# Editing a minibinder against an archaeal macro domain

The starting design is an 84-residue minibinder with three helices, and the model cannot place it reliably on its target, a macro domain-containing protein from Euryarchaeota. Every structure and binding outcome here is a computer prediction, not a measurement.

Target sequence: MSEIVNTDLLGVQRGVIVHQVNCRGAMGRGLALSIRKKWPVVYSEYRKLFSSGELILGEIQMVQVGPELYVCNLAGQDRWGTDSPKTDLGAYSLAWPIVSLEAENLGLPVYAPWMFGCGLAGGDWSIVQPMIEALCPEVIWARRDSGHTWERHENYRGF

Starting design: MVYYSRLWRKVREKFSEEELKELKEFLQKAGIGAALVVKALKEAKKKGKSSRRKRRRLRRKVREYKEKAQYPKEILKILLEEKK

In silico complex, binder last:
């Protein structure tokens, strides 16, 4: 089982911070909005891919935000909304091995939010957790015991 | 502030669309298969009705799929040639 740490994901100072994005150019809610506010360059790079038509489901974008700190935009859903599940497990099969490879090449740990892709994007954690752990065994799940809030749920609405 | 790489762009430049489709389908089957077997094992244990033989068989399948789930990373290393 992969490591779980009781920490604020946005407080990580060394590593690759992975979060799920949609393919429609929105980082307007939840964790994505918090990332956008803390590191505006993450949003501007994501928008460049969207505007150029290169924001492709199952691909990742690594954005350096510090000397040994990267934010990874993982395109794990095409659209946003709560009317049906949006998390795409096929996309995870393509993207998560790349996360693992990029982090290995950088010599950096991988951090991701607990319940990745399972909030409003509708993923099933009983499937998502073991799948990601098989594809990226070094993943460290960031979970705050006092912070199991609707904020993490809203990360997956996509705008 | 520094950014960014997209490894699939490099892979796409080396292969036809048909080859990429086949590669992606292979990678998806490997990843999804492991997750489904692990879920089935967890559900069987939760219900408490699985025989010891069934649980042992499922654990073996989980191990096999976890090993196969490492293939996507190994394949990408080979295809990119630029890894150290």
């Amino acid at each position: 089982m992969s490591e779980i740490v009781n920490t604020d994901l946005l407080g990580v100072q060394r590593g690759v911070i992975v979060h799920q994005v949609n393919c429609r150019g929105a980082m307007g809610r939840g964790l994505a909005l918090s990332i956008r506010k803390k590191w505006p360059v993450v949003y501007s790079e994501y928008r460049k891919l969207f505007s150029s038509g290169e924001l492709i489901l199952g691909e990742i974008q690594m954005v350096q935000v510090g000397p040994e700190l990267y934010v990874c935009n993982l395109a794990g859903q095409d659209r946003w909304g709560t009317d049906s599940p949006k998390t795409d497990l096929g996309a995870y099969s393509l993207a998560w091995p790349i996360v693992s490879l990029e982090a290995e090449n950088l010599g950096l740990p991988v951090y991701a939010p607990w319940m990745f892709g399972c909030g409003l994007a509708g993923g099933d954690w009983s499937i998502v957790q073991p799948m990601i752990e098989a594809l990226c065994p070094e993943v460290i799940w960031a979970r705050r015991d006092s912070g199991h809030t609707w904020e993490r749920h809203e990360n997956y609405r996509g705008f | 502030m520094v950014y960014y790489s997209r490894l699939w762009r490099k892979v796409r430049e080396k292969f036809s669309e048909e080859e990429l489709k086949e590669l992606k389908e292979f990678l998806q089957k490997a990843g999804i298969g492991a997750a489904l077997v692990v879920k089935a094992l967890k559900e069987a244990k939760k219900k408490g009705k699985s025989s010891r033989r069934k649980r042992r068989r499922l654990r073996r399948k989980v191990r096999e799929y976890k090993e196969k789930a490492q293939y996507p990373k190994e394949i990408l290393k080979i295809l990119l040639e630029e890894k150290k």

Each step applies edits to the parent sequence, meaning the best design so far, and compares the variant with it. Edited residues always belong to the binder.

## Step 1: L7F/L76N

What happens when Leu7 in helix 1 turns aromatic and Leu76 in helix 3 turns polar? With the binder unplaced, neither leucine has a known partner.

Result: The variant is less likely to bind, by the model. It has no settled position either, so contacts cannot explain the drop.

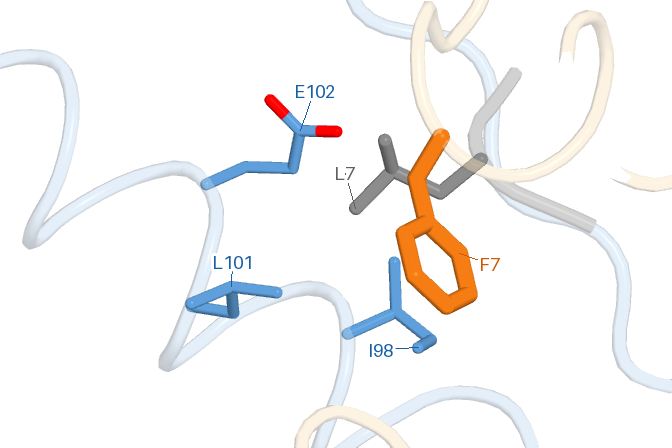
L7F with target residues Ile98, Leu101 and Glu102; close-ups show the old side chain in gray, the new one in orange and the target's residues in blue. In every panel, a dashed line is a polar contact in that particular model; some don't hold up in repeat predictions, and the text doesn't count them.

## Step 2: V2K/Y3R/R6K

How does extra positive charge at the N-terminus fare? Val2 and Tyr3 in the opening loop become basic, while Arg6 in helix 1 becomes lysine.

Result: This version is expected to be a weaker binder. It remains unplaced, with no identifiable partners for the new charges.

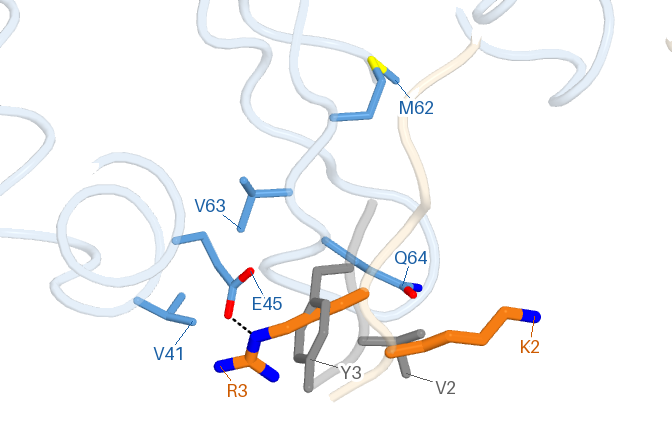
V2K/Y3R with target residues Val41, Glu45, Met62, Val63 and Gln64.

## Step 3: A35R/A69V/K83L

What comes of enlarging Ala35 in helix 2 and Ala69 in helix 3, while making Lys83 in the tail hydrophobic?

Result: By the model, binding is less likely. No dependable interface emerges to show which edit is responsible.

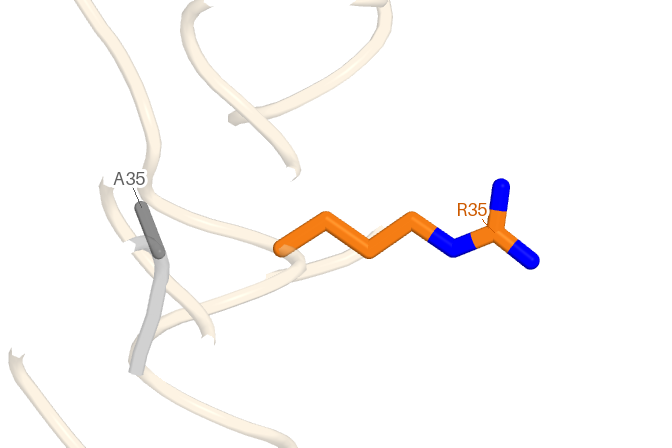
A35R in superimposed binders, with no target residue near enough to draw.

## Step 4: Q70A/L76F

Does reshaping helix 3 matter, with Gln70 trimmed to alanine and Leu76 given an aromatic ring?

Result: The variant is about as likely to bind as before, by the model. Its placement stays uncertain, and the edits are not kept.

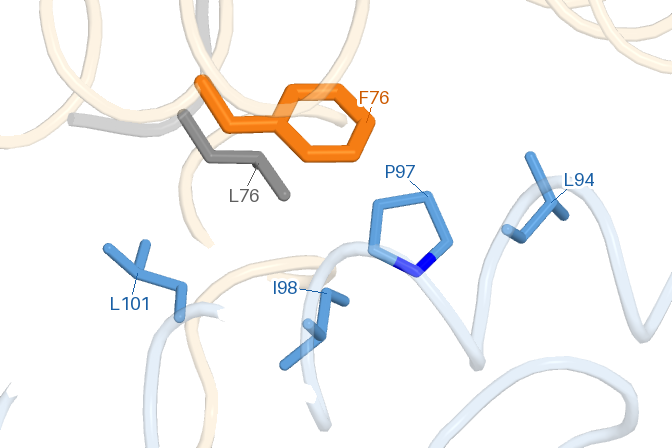
L76F with target residues Leu94, Pro97, Ile98 and Leu101.

## Step 5: S5E/L27F/I32W

What if Leu27 and Ile32 in helix 2 become aromatic, and Ser5 in the opening loop becomes acidic?

Result: A weaker binder is expected. Larger rings offer more surface to bury, but this combination still finds no definite site.

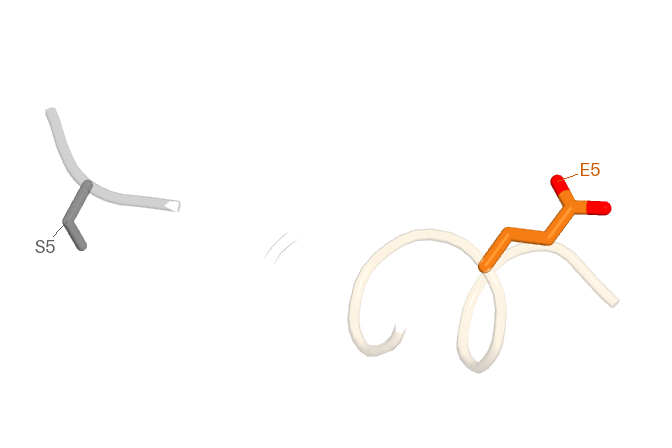
S5E in superimposed binders, with no target residue near enough to draw.

## Step 6: R9N/K39M/Q70K

How does the design respond to moving positive charge? Arg9 in helix 1 and Lys39 in helix 2 become neutral, and Gln70 in helix 3 becomes basic.

Result: The model makes this variant less likely to bind, and offers no trustworthy contacts to say why.

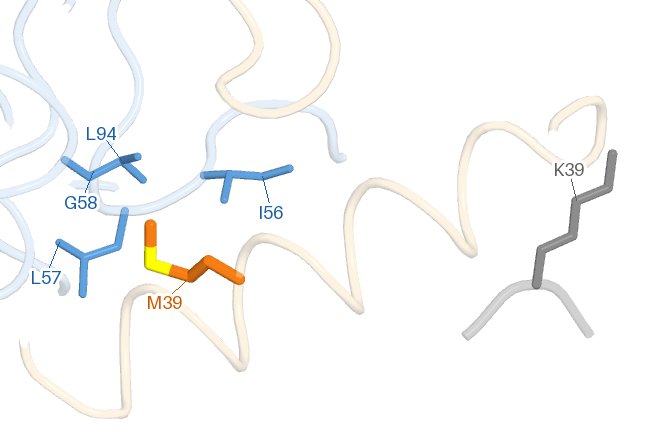
K39M in superimposed binders, with target residues Ile56, Leu57, Gly58 and Leu94.

## Step 7: R12L/L76H

What follows when Arg12 in helix 1 turns hydrophobic and Leu76 becomes the more polar histidine?

Result: The design is expected to be a weaker binder and remains unplaced. Both polar replacements of Leu76 accompany a decline, whereas phenylalanine does not. That may reflect a hydrophobic preference, though each comes with another edit.

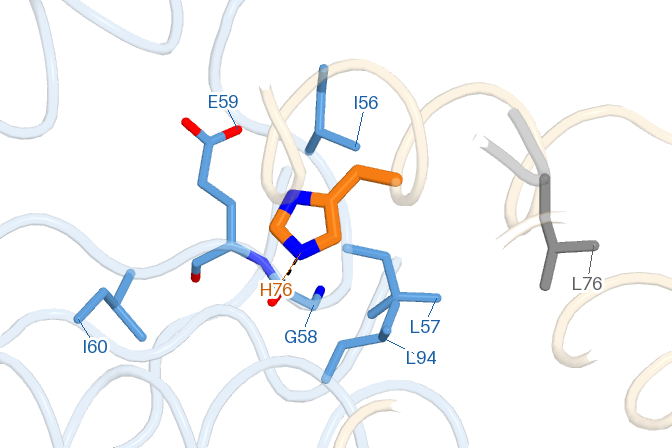
L76H in superimposed binders, with target residues Ile56 through Ile60 and Leu94.

## Step 8: Y3R/Q28F

What happens when Tyr3 in the opening loop becomes arginine and Gln28 in helix 2 becomes phenylalanine? Neither has a known contact in the parent sequence, which is still the starting design.

Result: The variant is more likely to bind, by the model, and becomes the parent sequence.

The binder now has a defined position. Phe28 rests against the target's Leu89, Gly90, Ser93 and Met131. Arg3 lies against the target's Tyr70 and Leu106, and its backbone hydrogen-bonds to that of target Met62.

A plausible reading is that the ring suits this mostly nonpolar helical patch, where glycine leaves room for a close approach. Y3R also appears in step 2 without settling the binder, which points toward Q28F, but neither edit is tested alone.

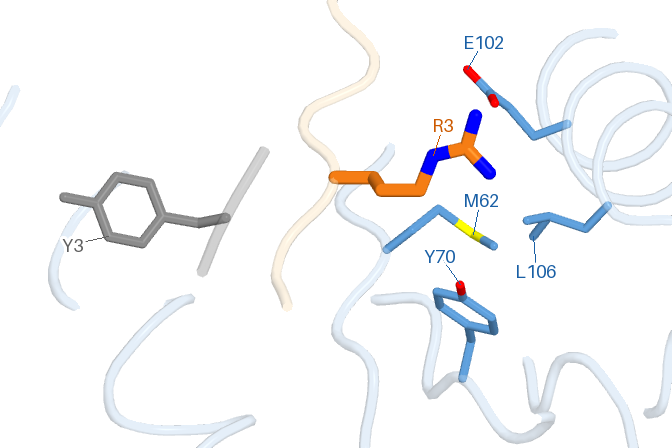
Y3R in superimposed binders, with target residues Met62, Tyr70, Glu102 and Leu106.

## Step 9: Y4W/K73E

What do a larger ring at position 4 and a reversed charge at 73 do? Tyr4, in the opening loop, hydrogen-bonds to the target's Glu45 and touches its Leu49 and Gln61. Lys73, in helix 3, hydrogen-bonds to target Ser100.

Result: A far weaker binder is expected, and the edits are dropped. The model can no longer place the design reliably. Tryptophan lacks tyrosine's hydroxyl, and glutamate may be repelled by a target helix carrying Glu102 and Glu104. Either change could account for the loss.

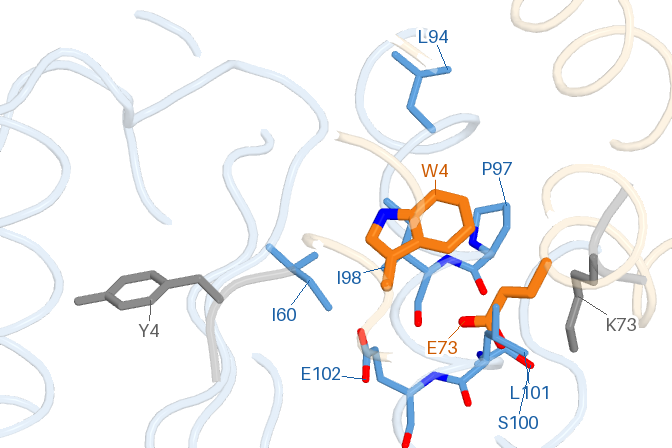
Y4W/K73E in superimposed binders, with target residues including Ile60, Pro97, Ser100, Leu101 and Glu102.

## Step 10: L7W/W8Q/K24R

What if helix 1's tryptophan moves back one position while Lys24 in helix 2 becomes arginine? In the parent sequence, Leu7 touches target Ile98. Trp8 contacts the target's Leu94 and Ile98 and hydrogen-bonds to the Leu94 backbone. Lys24 also leans on Leu94.

Result: This design is expected to be a far stronger binder, and all three edits join the parent sequence.

Trp7 spreads across the target's Ile98, Leu101 and Glu102, and its backbone hydrogen-bonds to Glu102. Gln8 hydrogen-bonds to Glu59 on a target strand. Arg24 keeps the Leu94 contact and adds a bond from its backbone to target Ser93.

Elsewhere, binder Arg6 gains hydrogen bonds to the target's Glu102 and Asn105, and binder Leu23 reaches Leu94. The binder gives up Arg3's backbone bond to Met62, Tyr4's contact with Gln61 and Arg9's salt bridge to Glu54.

Helix 1 probably matches the surface better this way, with a broad ring over hydrophobic residues and an amide beside an acid. The individual contributions cannot be separated.

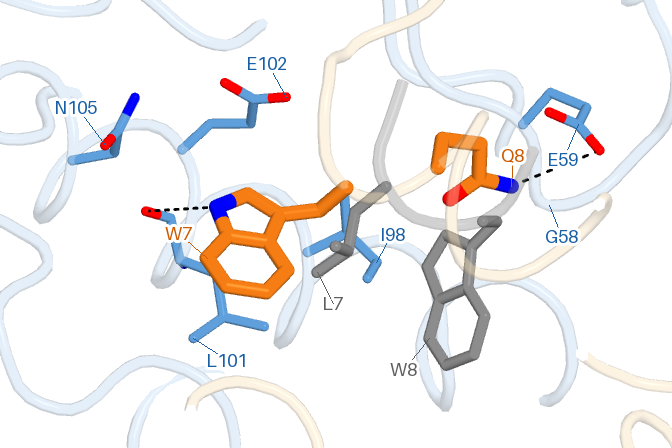
L7W/W8Q in superimposed binders, with target residues including Glu59, Ile98, Leu101, Glu102 and Asn105.

## Step 11: L27F/K66F

How do phenylalanines fare at positions 27 and 66? Leu27 in helix 2 nestles among the target's Ser93, Leu94, Pro97 and Leu135, while Lys66 in helix 3 touches its Ala134.

Result: By the model, the variant is far less likely to bind, and it loses its defined position. A rigid ring may fit poorly where leucine sits, or position 66 may need lysine's flexibility or charge.

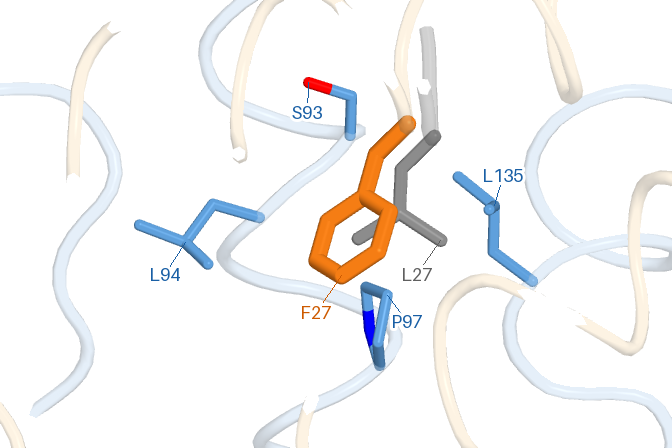
L27F with target residues Ser93, Leu94, Pro97 and Leu135.

## Step 12: E22A/K66F

What does K66F do in different company? The lysine beside target Ala134 now changes along with Glu22, a helix 2 residue with no consistent target contact.

Result: The expectation is a far weaker binder, with no reliable placement. As the edit shared with step 11, K66F is the likelier culprit, although E22A could have its own effect within the binder.

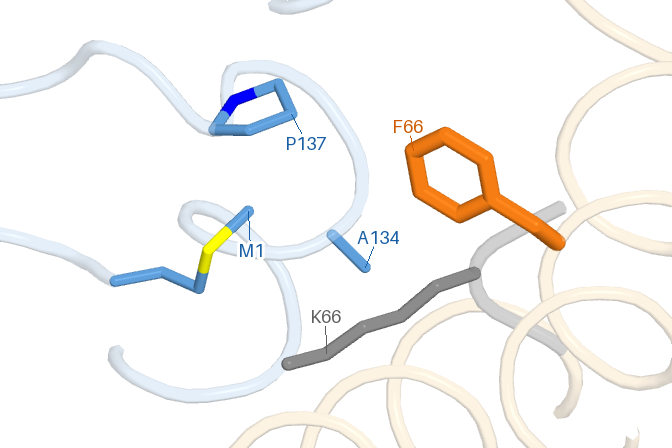
K66F with target residues Met1, Ala134 and Pro137.

## Step 13: I32Y/K66L

What about leucine for Lys66, next to target Ala134, together with tyrosine for Ile32? That helix 2 isoleucine only grazes the target's Leu89, Ile127 and Met131.

Result: Binding is far less likely, by the model, and no clear interface remains. Hydrophobic replacements of Lys66 have now fared badly with and without a ring, so its charge may matter. Tyrosine could also crowd the target at position 32.

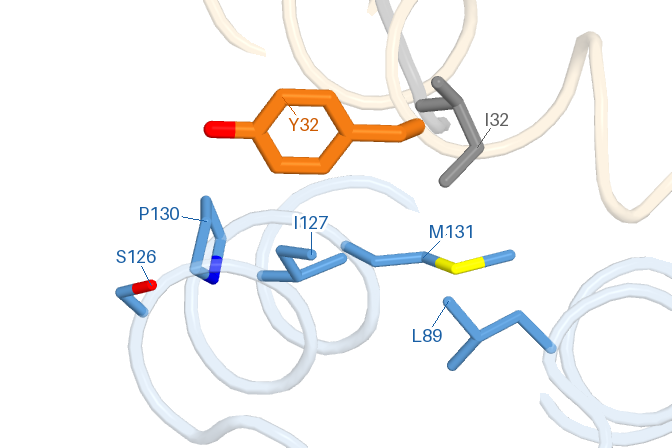
I32Y with target residues Leu89, Ser126, Ile127, Pro130 and Met131.

## Step 14: W7I/L27F

What happens when position 7 shrinks and position 27 grows? Trp7 covers the target's Ile98, Leu101 and Glu102, and Leu27 meets its Ser93, Leu94, Pro97 and Leu135.

Result: The variant is expected to be a weaker binder, so the parent sequence stays.

The design remains docked. Ile7 keeps tryptophan's partners and backbone bond, while Phe27 loses Leu135. The binder also loses Tyr4's contact with Leu49, Arg6's bond to Asn105 and Leu23's contact with Leu94. Its Lys39 gains a salt bridge to target Asp124 and touches Ser126 and Ile127.

Isoleucine probably buries less surface, and phenylalanine may nudge helix 2. Since L27F is compatible with docking here, K66F looks more responsible for the collapse in step 11.

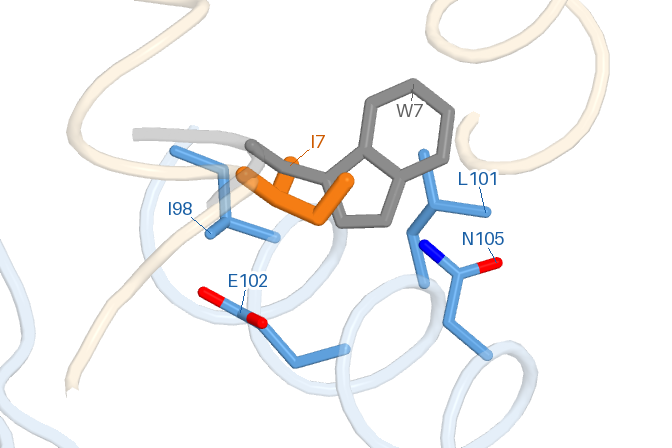
W7I with target residues Ile98, Leu101, Glu102 and Asn105.

## Step 15: I32L/L36E

How does helix 2 respond when Ile32 becomes its isomer leucine and Leu36 becomes acidic? Ile32 brushes the target's Leu89, Ile127 and Met131, and Leu36 only just reaches Ile127.

Result: The design is far less likely to bind, by the model, and is discarded. Its placement becomes uncertain, a loss that such light contacts do not readily explain. Glutamate may be unwelcome near the target's hydrophobic Ile127 and acidic Asp124, or the edits may disturb the binder's own packing.

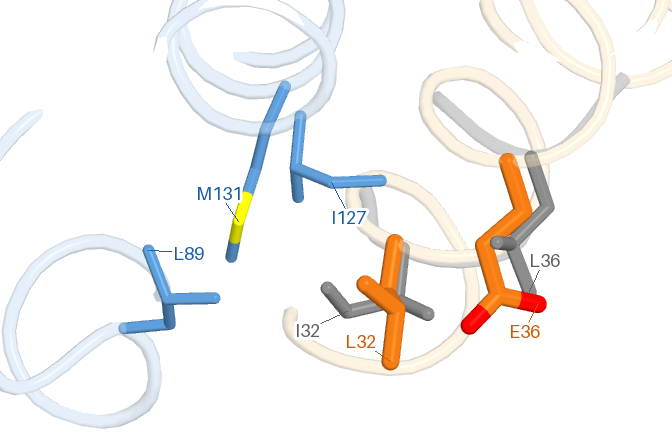
I32L/L36E with target residues Leu89, Ile127 and Met131.

## The final design

The best design comes from step 10 and carries Y3R/L7W/W8Q/K24R/Q28F. It is expected to be a far stronger binder than the starting design, and the model is confident about its interface.

Final sequence: MVRYSRWQRKVREKFSEEELKELREFLFKAGIGAALVVKALKEAKKKGKSSRRKRRRLRRKVREYKEKAQYPKEILKILLEEKK

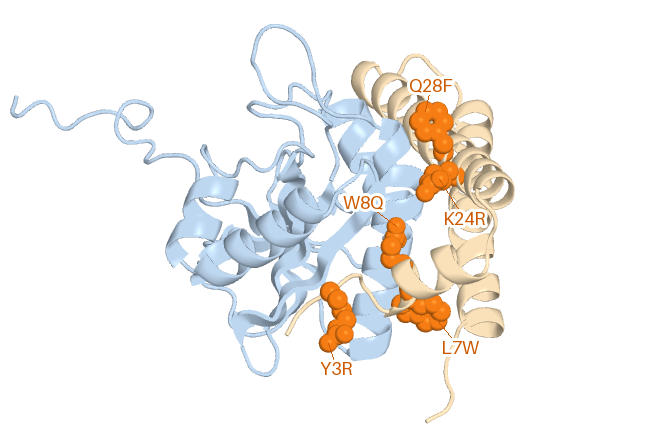
The final complex, with the target in pale blue, the binder in pale orange and side chains that differ from the start as orange spheres.

## What this target wants

The predictions favor hydrophobic cover for the target's helices, with polar partners for the surrounding acids. Because edits always come in groups, preferences at single positions remain inferences.

In helix 1, they favor a broad aromatic, Trp7, over the target's Ile98 and Leu101. Beside it, Gln8 hydrogen-bonds to target Glu59 and Arg12 forms a salt bridge with the same acid, while Ser5 and the backbones of Arg6 and Trp7 bond to target Glu102. In the opening loop, Tyr4 lies against the target's Leu49 and Glu54.

In helix 2, they favor an aromatic Phe28 against the target's Leu89, Gly90 and Met131, and an aliphatic Leu27 reaching its Pro97 and Leu135. Leu23 and Arg24 cover target Leu94, and the small Ala35 sits against the target's Ile127, Pro130 and Met131.

In helix 3, they favor lysines around a hydrophobic Leu76, which touches target Leu101. Lys66 meets target Ala134, Lys73 bonds to target Ser100 and the Leu135 backbone, and Lys77 pairs with target Glu104.

The changes to avoid are those found in variants predicted to bind more weakly: a hydrophobic residue at 66, an acid at 36 or 73, phenylalanine at 27, tryptophan at 4, isoleucine in place of Trp7, and replacements of Ile32. In these models, a light contact with the target does not mean a residue is free to change.